The target is a tRNA/rRNA methyltransferase SpoU type domain-containing protein from Bacteria candidate phyla, possibly a single domain of it.

Target sequence: MRFIVILDNLRSAHNVGSIFRTADALGCEKIYLCGTTPTPSGASLSVTLKAGRELVKTALGAEKNIPWEYKKRISDPLKFLKKQNFQIIALEQDKNAIDIRRLKVKASGKIALVLGYEVKGVSKSVLKQCDKITEIPMFGKKESLNVAVAFGIVGYWIKLSERKE

Starting minibinder sequence: DLEELRKKIEEKFEEYKKMFEEEVKEKGNLSKKEIENLIDKYIEDFIFEVYKENDMDEEEAEMFLEILFKRISELRRKYL

Predicted complex (target, then binder):
């Protein structure tokens, strides 16, 4: 399985660093850092060098193990990955979302997982560019998981399909 | 050994929950946002450790997710 992560307008350097650490453990191929998302170098639309340092501290070296690329607009990596036959899956609570436990992916598949802004999630325009939407069902009606925690759950589930073949 | 793994995962969660609760007590006067951030930190570390230490099949992973969803909800309800 080829597994790529796309971070769209994340705001917390801590969350991004945690995602790098988990992605490294999962054998993620590459991370796209889009828009306002903090980067290890600190070079993005609204990110300081301080945010870059906090990210690196949290990632515990994972940012050196996983290729990453900054893109001002998420549409660029989405268009590229669609041309490469990646299935684009958004992680978002939505009425059309598939419960993660029912999400089926092929072990030999090409998967790109989109994670969005901690407050507003993944925009409707981005969701329209995704092939599937998946969600983590919660027992509490108003509860939502931190994006790095949610990635740990969904990423692990997707990588399980690799082990079945 | 599904039941043995369940016990192992539940015990590990209690260890992380205890560490979380001790840090909340030690720091004192944390805001709800600070508590939420701390819950997320300990849950993330717990998930990472379960991955690192266990080679779970699909049935075992479904059990782990069931435990995880229930325990996260309980912890958040108690402190948030």
């Amino acid at each position: 399985m080829r597994f790529i992560v796309i971070l769209d307008n994340l705001r917390s350097a801590h969350n991004v660093g945690s995602i790098f650490r988990t992605a490294d453990a999962l054998g993620c191929e590459k991370i796209y850092l889009c828009g306002t998302t903090p980067t290890p170098s600190g070079a993005s639309l609204s990110v300081t060098l301080k945010a870059g340092r906090e990210l690196v501290k949290t990632a515990l070296g994972a940012e050196k193990n996983i290729p990453w690329e900054y893109k001002k607009r998420i549409s660029d990596p989405l268009k590229f990955l669609k041309k490469q036959n990646f299935q684009i899956i958004a992680l978002e609570q939505d009425k059309n979302a598939i419960d993660i436990r029912r999400l089926k992916v092929k072990a030999s598949g090409k998967i790109a997982l989109v994670l969005g802004y901690e407050v507003k999630g993944v925009s409707k325009s981005v969701l329209k560019q995704c092939d599937k939407i998946t969600e983590i069902p919660m027992f509490g009606k108003k509860e939502s998981l931190n994006v790095a925690v949610a990635f740990g759950i969904v990423g692990y589930w997707i990588k399980l399909s690799e082990r079945k073949e | 050994d599904l039941e043995e793994l369940r016990k192992k995962i539940e015990e590990k969660f209690e260890e992380y929950k205890k560490m979380f609760e001790e840090e909340v007590k030690e720091k004192g006067n944390l805001s709800k946002k600070e508590i939420e951030n701390l819950i997320d930190k300990y849950i993330e570390d717990f998930i990472f450790e379960v991955y690192k230490e266990n080679d779970m099949d699909e049935e075992e992973a479904e059990m782990f997710l069931e435990i995880l969803f229930k325990r996260i909800s309980e912890l958040r309800r108690k402190y948030l």

All structures and outcomes here are computed predictions, and none has been confirmed by experiment.

The first mutant combines p.Phe48Leu in binder helix 2 with p.Leu65Glu in helix 3, and is expected to be a weaker binder than the starting design. Neither molecule docks convincingly, so contacts cannot explain the difference. The starting design remains the baseline.

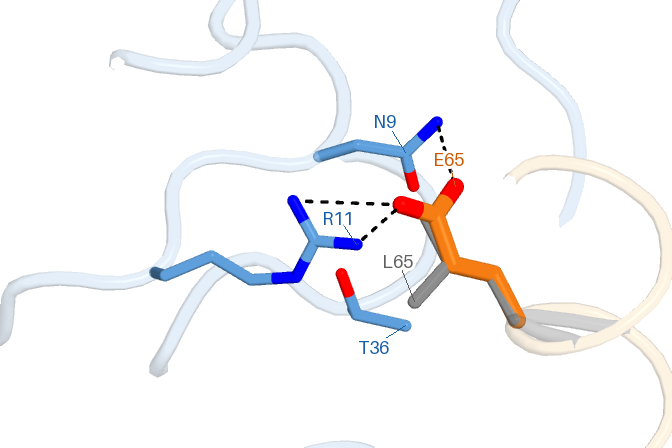
The p.Leu65Glu edit near target Asn9, Arg11 and Thr36, with the old binder laid onto the new pose (old side chain gray, new orange, target blue). In every panel, a dashed line is a polar contact in that particular model; a bond that most other predictions lack is treated as absent in the text.

With p.Ala61Arg and p.Arg76Lys, both in helix 3, the modelled interface improves. A defined pose emerges in which Arg61 lies against target Trp157 and Leu160, while Lys76 hydrogen-bonds to the backbone of target Ser144. Arginine's long chain can cover surface beyond alanine's reach, though either edit could be responsible. Both enter the baseline.

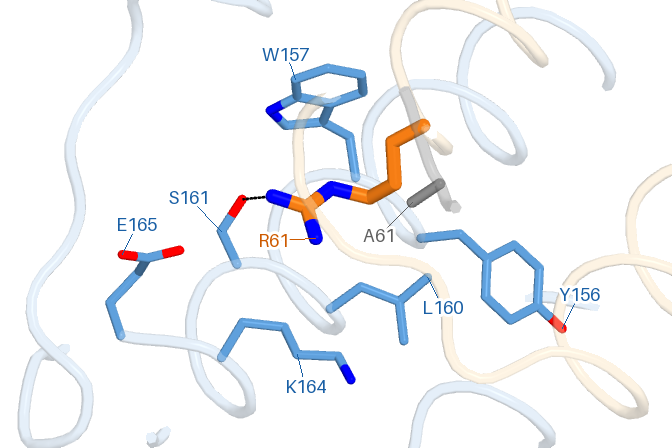
The p.Ala61Arg edit beside target Tyr156, Trp157 and Leu160.

Predicted binding is much weaker after p.Asp55Asn, p.Arg61Leu and p.Lys76Arg. The baseline's loop residue Asp55 forms a salt bridge with target Arg163, which neutral asparagine cannot keep. Both recently acquired helix 3 side chains also change, and the pose becomes uncertain. No single edit can be blamed, and all are discarded.

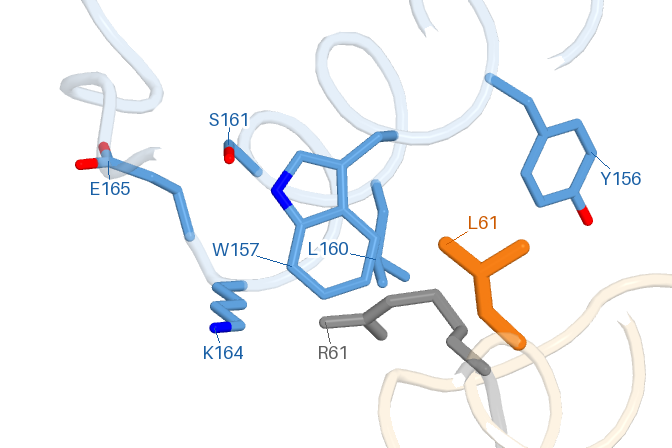
The p.Arg61Leu edit beside target Trp157, Leu160 and Lys164.

Pairing p.Asp57Trp with p.Lys76Gln makes the modelled interface deteriorate, and the baseline stands. Loop residue Asp57 has no consistent partner, whereas Lys76 bonds to target Ser144. The mutant lacks a reliable pose, perhaps because glutamine is shorter and uncharged, perhaps because of the bulky tryptophan.

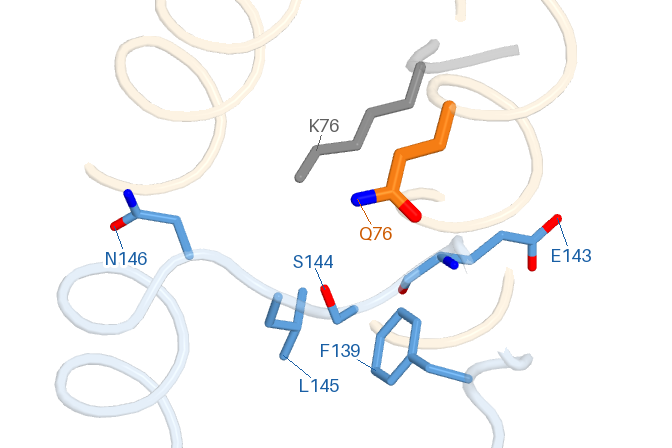
The p.Lys76Gln edit near target Glu143, Ser144 and Leu145.

The p.Leu65Lys mutant is expected to be a far weaker binder. In the baseline, Leu65 of helix 3 rests against target Arg101 and Trp157. Lysine would put a positive charge into this snug site, next to an arginine, which may explain why the pose is lost. Leucine stays.

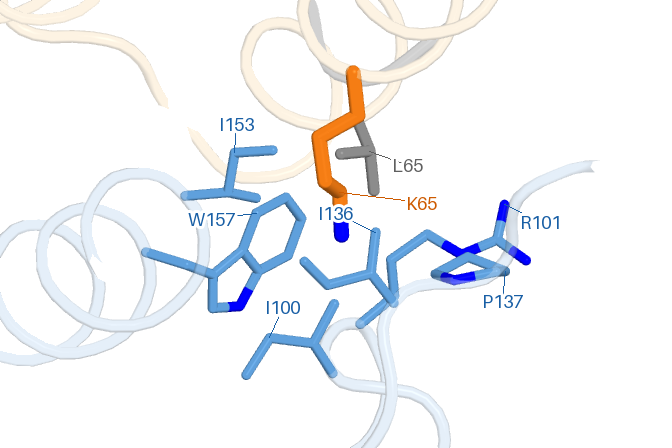
The p.Leu65Lys edit near target Arg101 and Trp157, with the mutant laid onto the earlier design's pose.

In helix 2, p.Ile47Ser leaves predicted binding much weaker. Ile47 makes a hydrophobic contact with target Ile153, which small, polar serine is poorly suited to replace. The mutant cannot be placed with confidence, and isoleucine is retained.

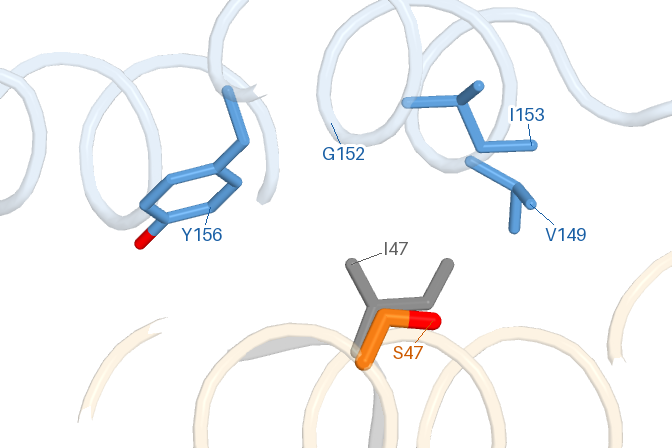
The p.Ile47Ser edit near target Ile153 and Tyr156, with the mutant laid onto the earlier design's pose.

The modelled interface deteriorates sharply with p.Phe69Tyr. Phe69, in helix 3, sits against Met138 and Phe139 of a target loop. Tyrosine adds only a hydroxyl, yet no dependable pose remains, suggesting that the site tolerates extra length or polarity poorly. The baseline is unchanged.

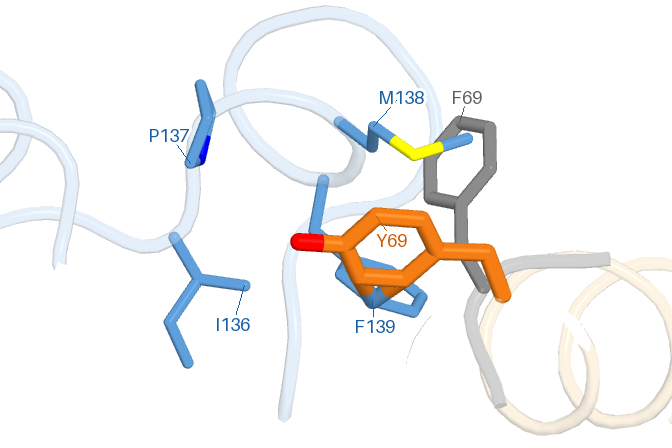
The p.Phe69Tyr edit beside target Met138 and Phe139.

At the same position, p.Phe69Leu gives stronger predicted binding. Leucine keeps the contact with target Phe139 and exchanges Met138 for Ile136, Pro137 and Leu145, although binder Ile47 parts from target Ile153. A compact aliphatic group seems to nestle into this loop better than either aromatic ring. The edit is carried forward.

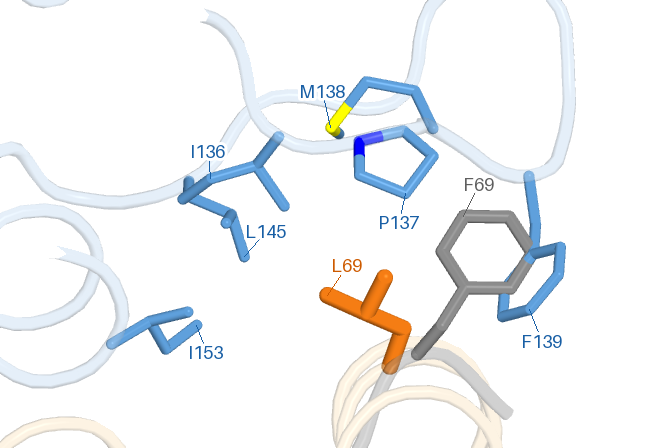
The p.Phe69Leu edit among target Ile136, Pro137, Phe139 and Leu145.

The p.Tyr51Pro mutant is expected to be a weaker binder and is set aside. Tyr51 in helix 2 spans target Tyr156 and Leu160, while proline reaches only Tyr156. Elsewhere, binder Glu44 trades a salt bridge with target Arg21 for a hydrogen bond to Ser18, and binder Ile47 and Phe48 meet target Gly152 and Thr22, respectively. Binder Asn37 leaves target His14, and Glu62 leaves Arg101. Proline lacks a backbone amide hydrogen, so a distorted helix may underlie this rearrangement.

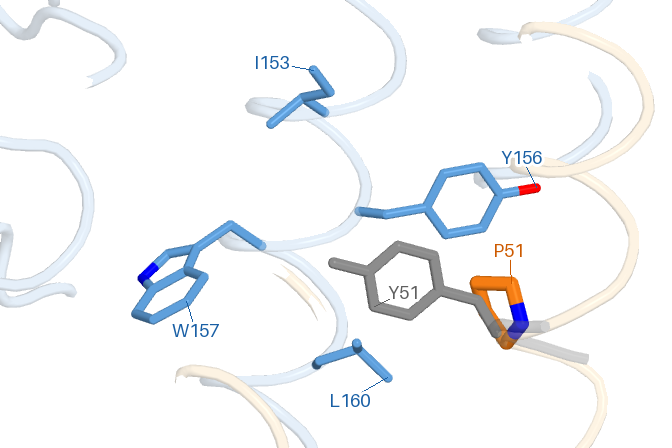
The p.Tyr51Pro edit beside target Tyr156 and Leu160.

Predicted binding is essentially unchanged by p.Asp45Glu. Neither acid at this helix 2 position touches the target consistently in these models, so the added length has little to act on. The baseline keeps aspartate.

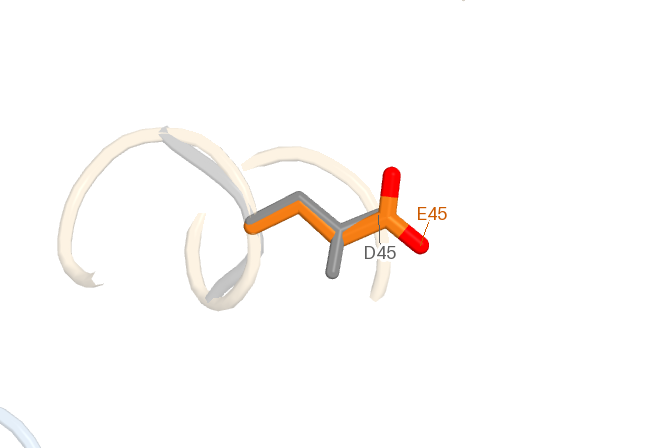
The p.Asp45Glu edit, with no target residue close enough to be drawn.

With p.Asp40Ala, also in helix 2, the modelled interface improves. Aspartate contacts target Asn146 and Val149, and alanine only Asn146, while the bond from binder Lys76 to target Ser144, which had lapsed, returns. Removing a charge from beside a nonpolar valine may outweigh the lost contact, and alanine also favors helices. This mutant becomes the baseline.

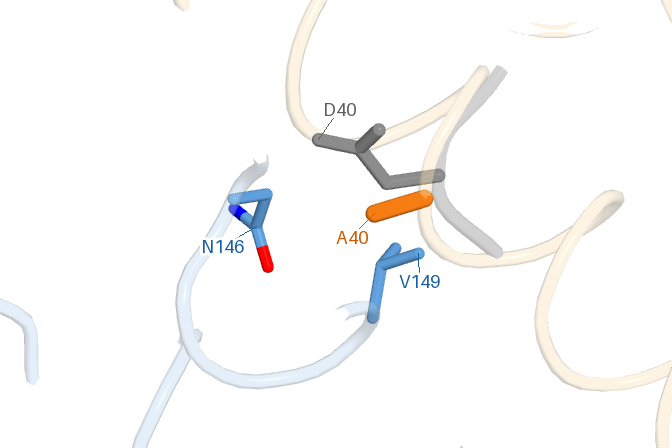
The p.Asp40Ala edit beside target Asn146 and Val149.

One turn along, p.Glu44Leu yields what is expected to be a stronger binder. In the present baseline, glutamate merely grazes target Ser18, Thr22, Ala148 and Val149. Leucine settles onto Ala148 and Val149, a nonpolar patch that probably suits it better than a carboxylate. The edit is kept.

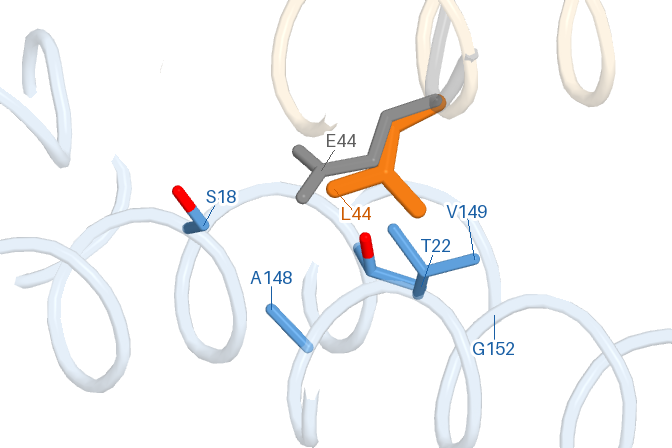
The p.Glu44Leu edit near target Ser18, Thr22, Ala148 and Val149.

Together, p.Ile43Thr, p.Leu44Phe and p.Glu58Asp make predicted binding far weaker. Thr43 still touches target Val149, but is more polar than isoleucine. Phe44 keeps Ala148 while shifting from Val149 toward Ser18 and Arg21. In helix 3, the shorter Asp58 touches target Lys164 without glutamate's salt bridge. Binder Asn37, Ile47 and Glu62 also lose their respective partners His14, Tyr156 and Arg101. The causes cannot be separated, and the baseline stands.

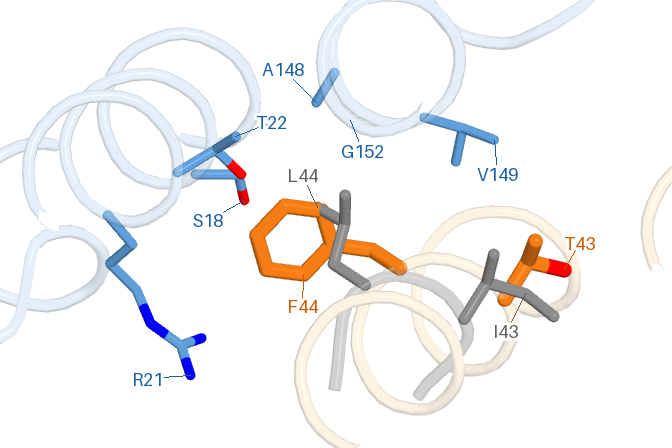
The p.Leu44Phe and p.Ile43Thr edits near target Ser18, Arg21, Ala148 and Val149.

The loop edit p.Met56Leu leaves the modelled interface about level. Methionine has no regular target contact, and leucine's backbone hydrogen bond to target Lys164 brings no evident benefit. The edit is not adopted.

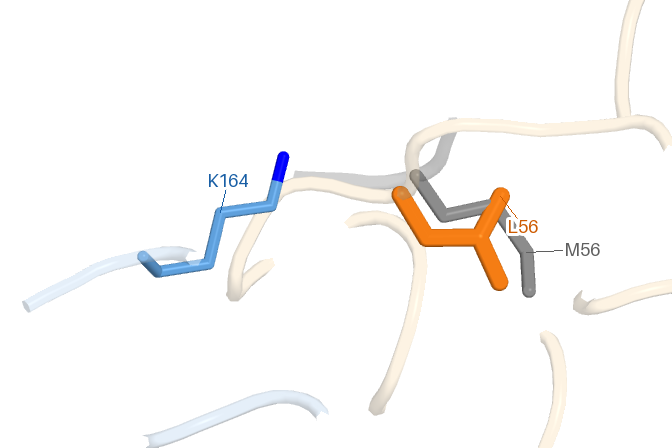
The p.Met56Leu edit near target Lys164.

Predicted binding is stronger with p.Ile39Met, p.Phe48Ala and p.Asp55Asn. Positions 39 in helix 2 and 55 in the loop have no lasting target contact before or after. Phe48 leans on target Ala25, whereas alanine only brushes Tyr156. Binder Arg61 is also no longer close to the like-charged target Lys164. Less bulk or less repulsion could help, but no edit is tested alone. All three are kept.

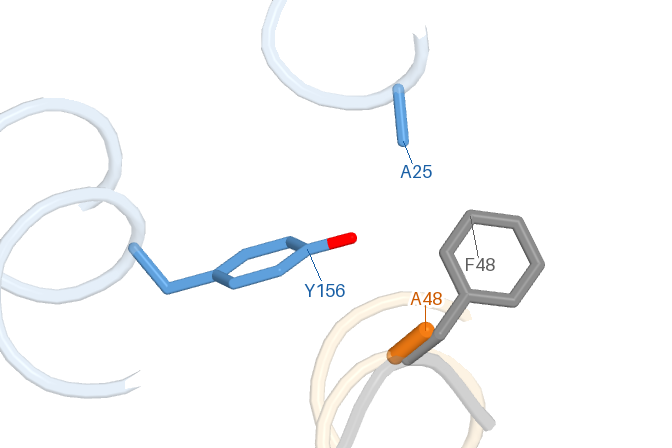
The p.Phe48Ala edit near target Ala25 and Tyr156.

This last mutant is the best design overall, with a confidently modelled interface and far stronger predicted binding than the start. It carries p.Ile39Met, p.Asp40Ala, p.Glu44Leu, p.Phe48Ala, p.Asp55Asn, p.Ala61Arg, p.Phe69Leu and p.Arg76Lys.

Final sequence: DLEELRKKIEEKFEEYKKMFEEEVKEKGNLSKKEIENLMAKYILDFIAEVYKENNMDEEEREMFLEILLKRISELKRKYL

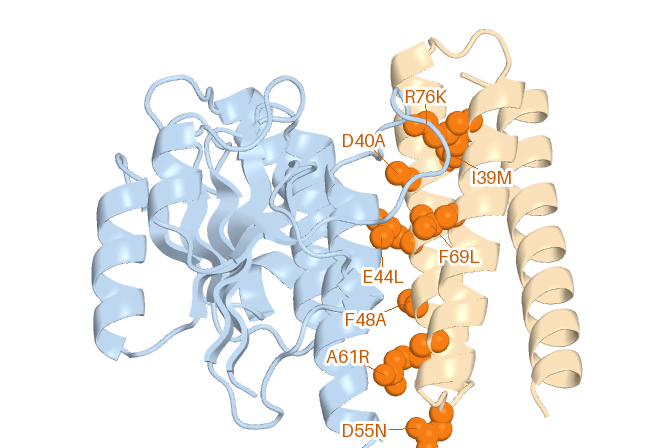
The final complex, with the target pale blue, the binder pale orange and side chains that differ from the start shown as orange spheres.

The predictions favor two binder helices with a largely hydrophobic face. On helix 2, Ile43 and Leu44 cover target Val149, with Leu44 also on Ala148, while Ile47 and Tyr51 meet Tyr156. Alanine suits position 40 and is accommodated at 48. On helix 3, Leu65 lies against target Arg101, Pro137 and Trp157, Leu68 against Ile153, Leu69 against the Ile136 to Phe139 loop, and Ile72 against Leu145.

Polar residues border this core, though their individual worth is less certain. Binder Arg61 rests on target Trp157, Lys76 bonds to the Ser144 backbone, and Asp45 and Glu62 form salt bridges in the final model with Arg21 and Arg102, respectively. The predictions argue against acids at binder positions 40 and 44, a small polar residue at 47, proline at 51, a charge at 65, and an aromatic ring, especially tyrosine, at 69.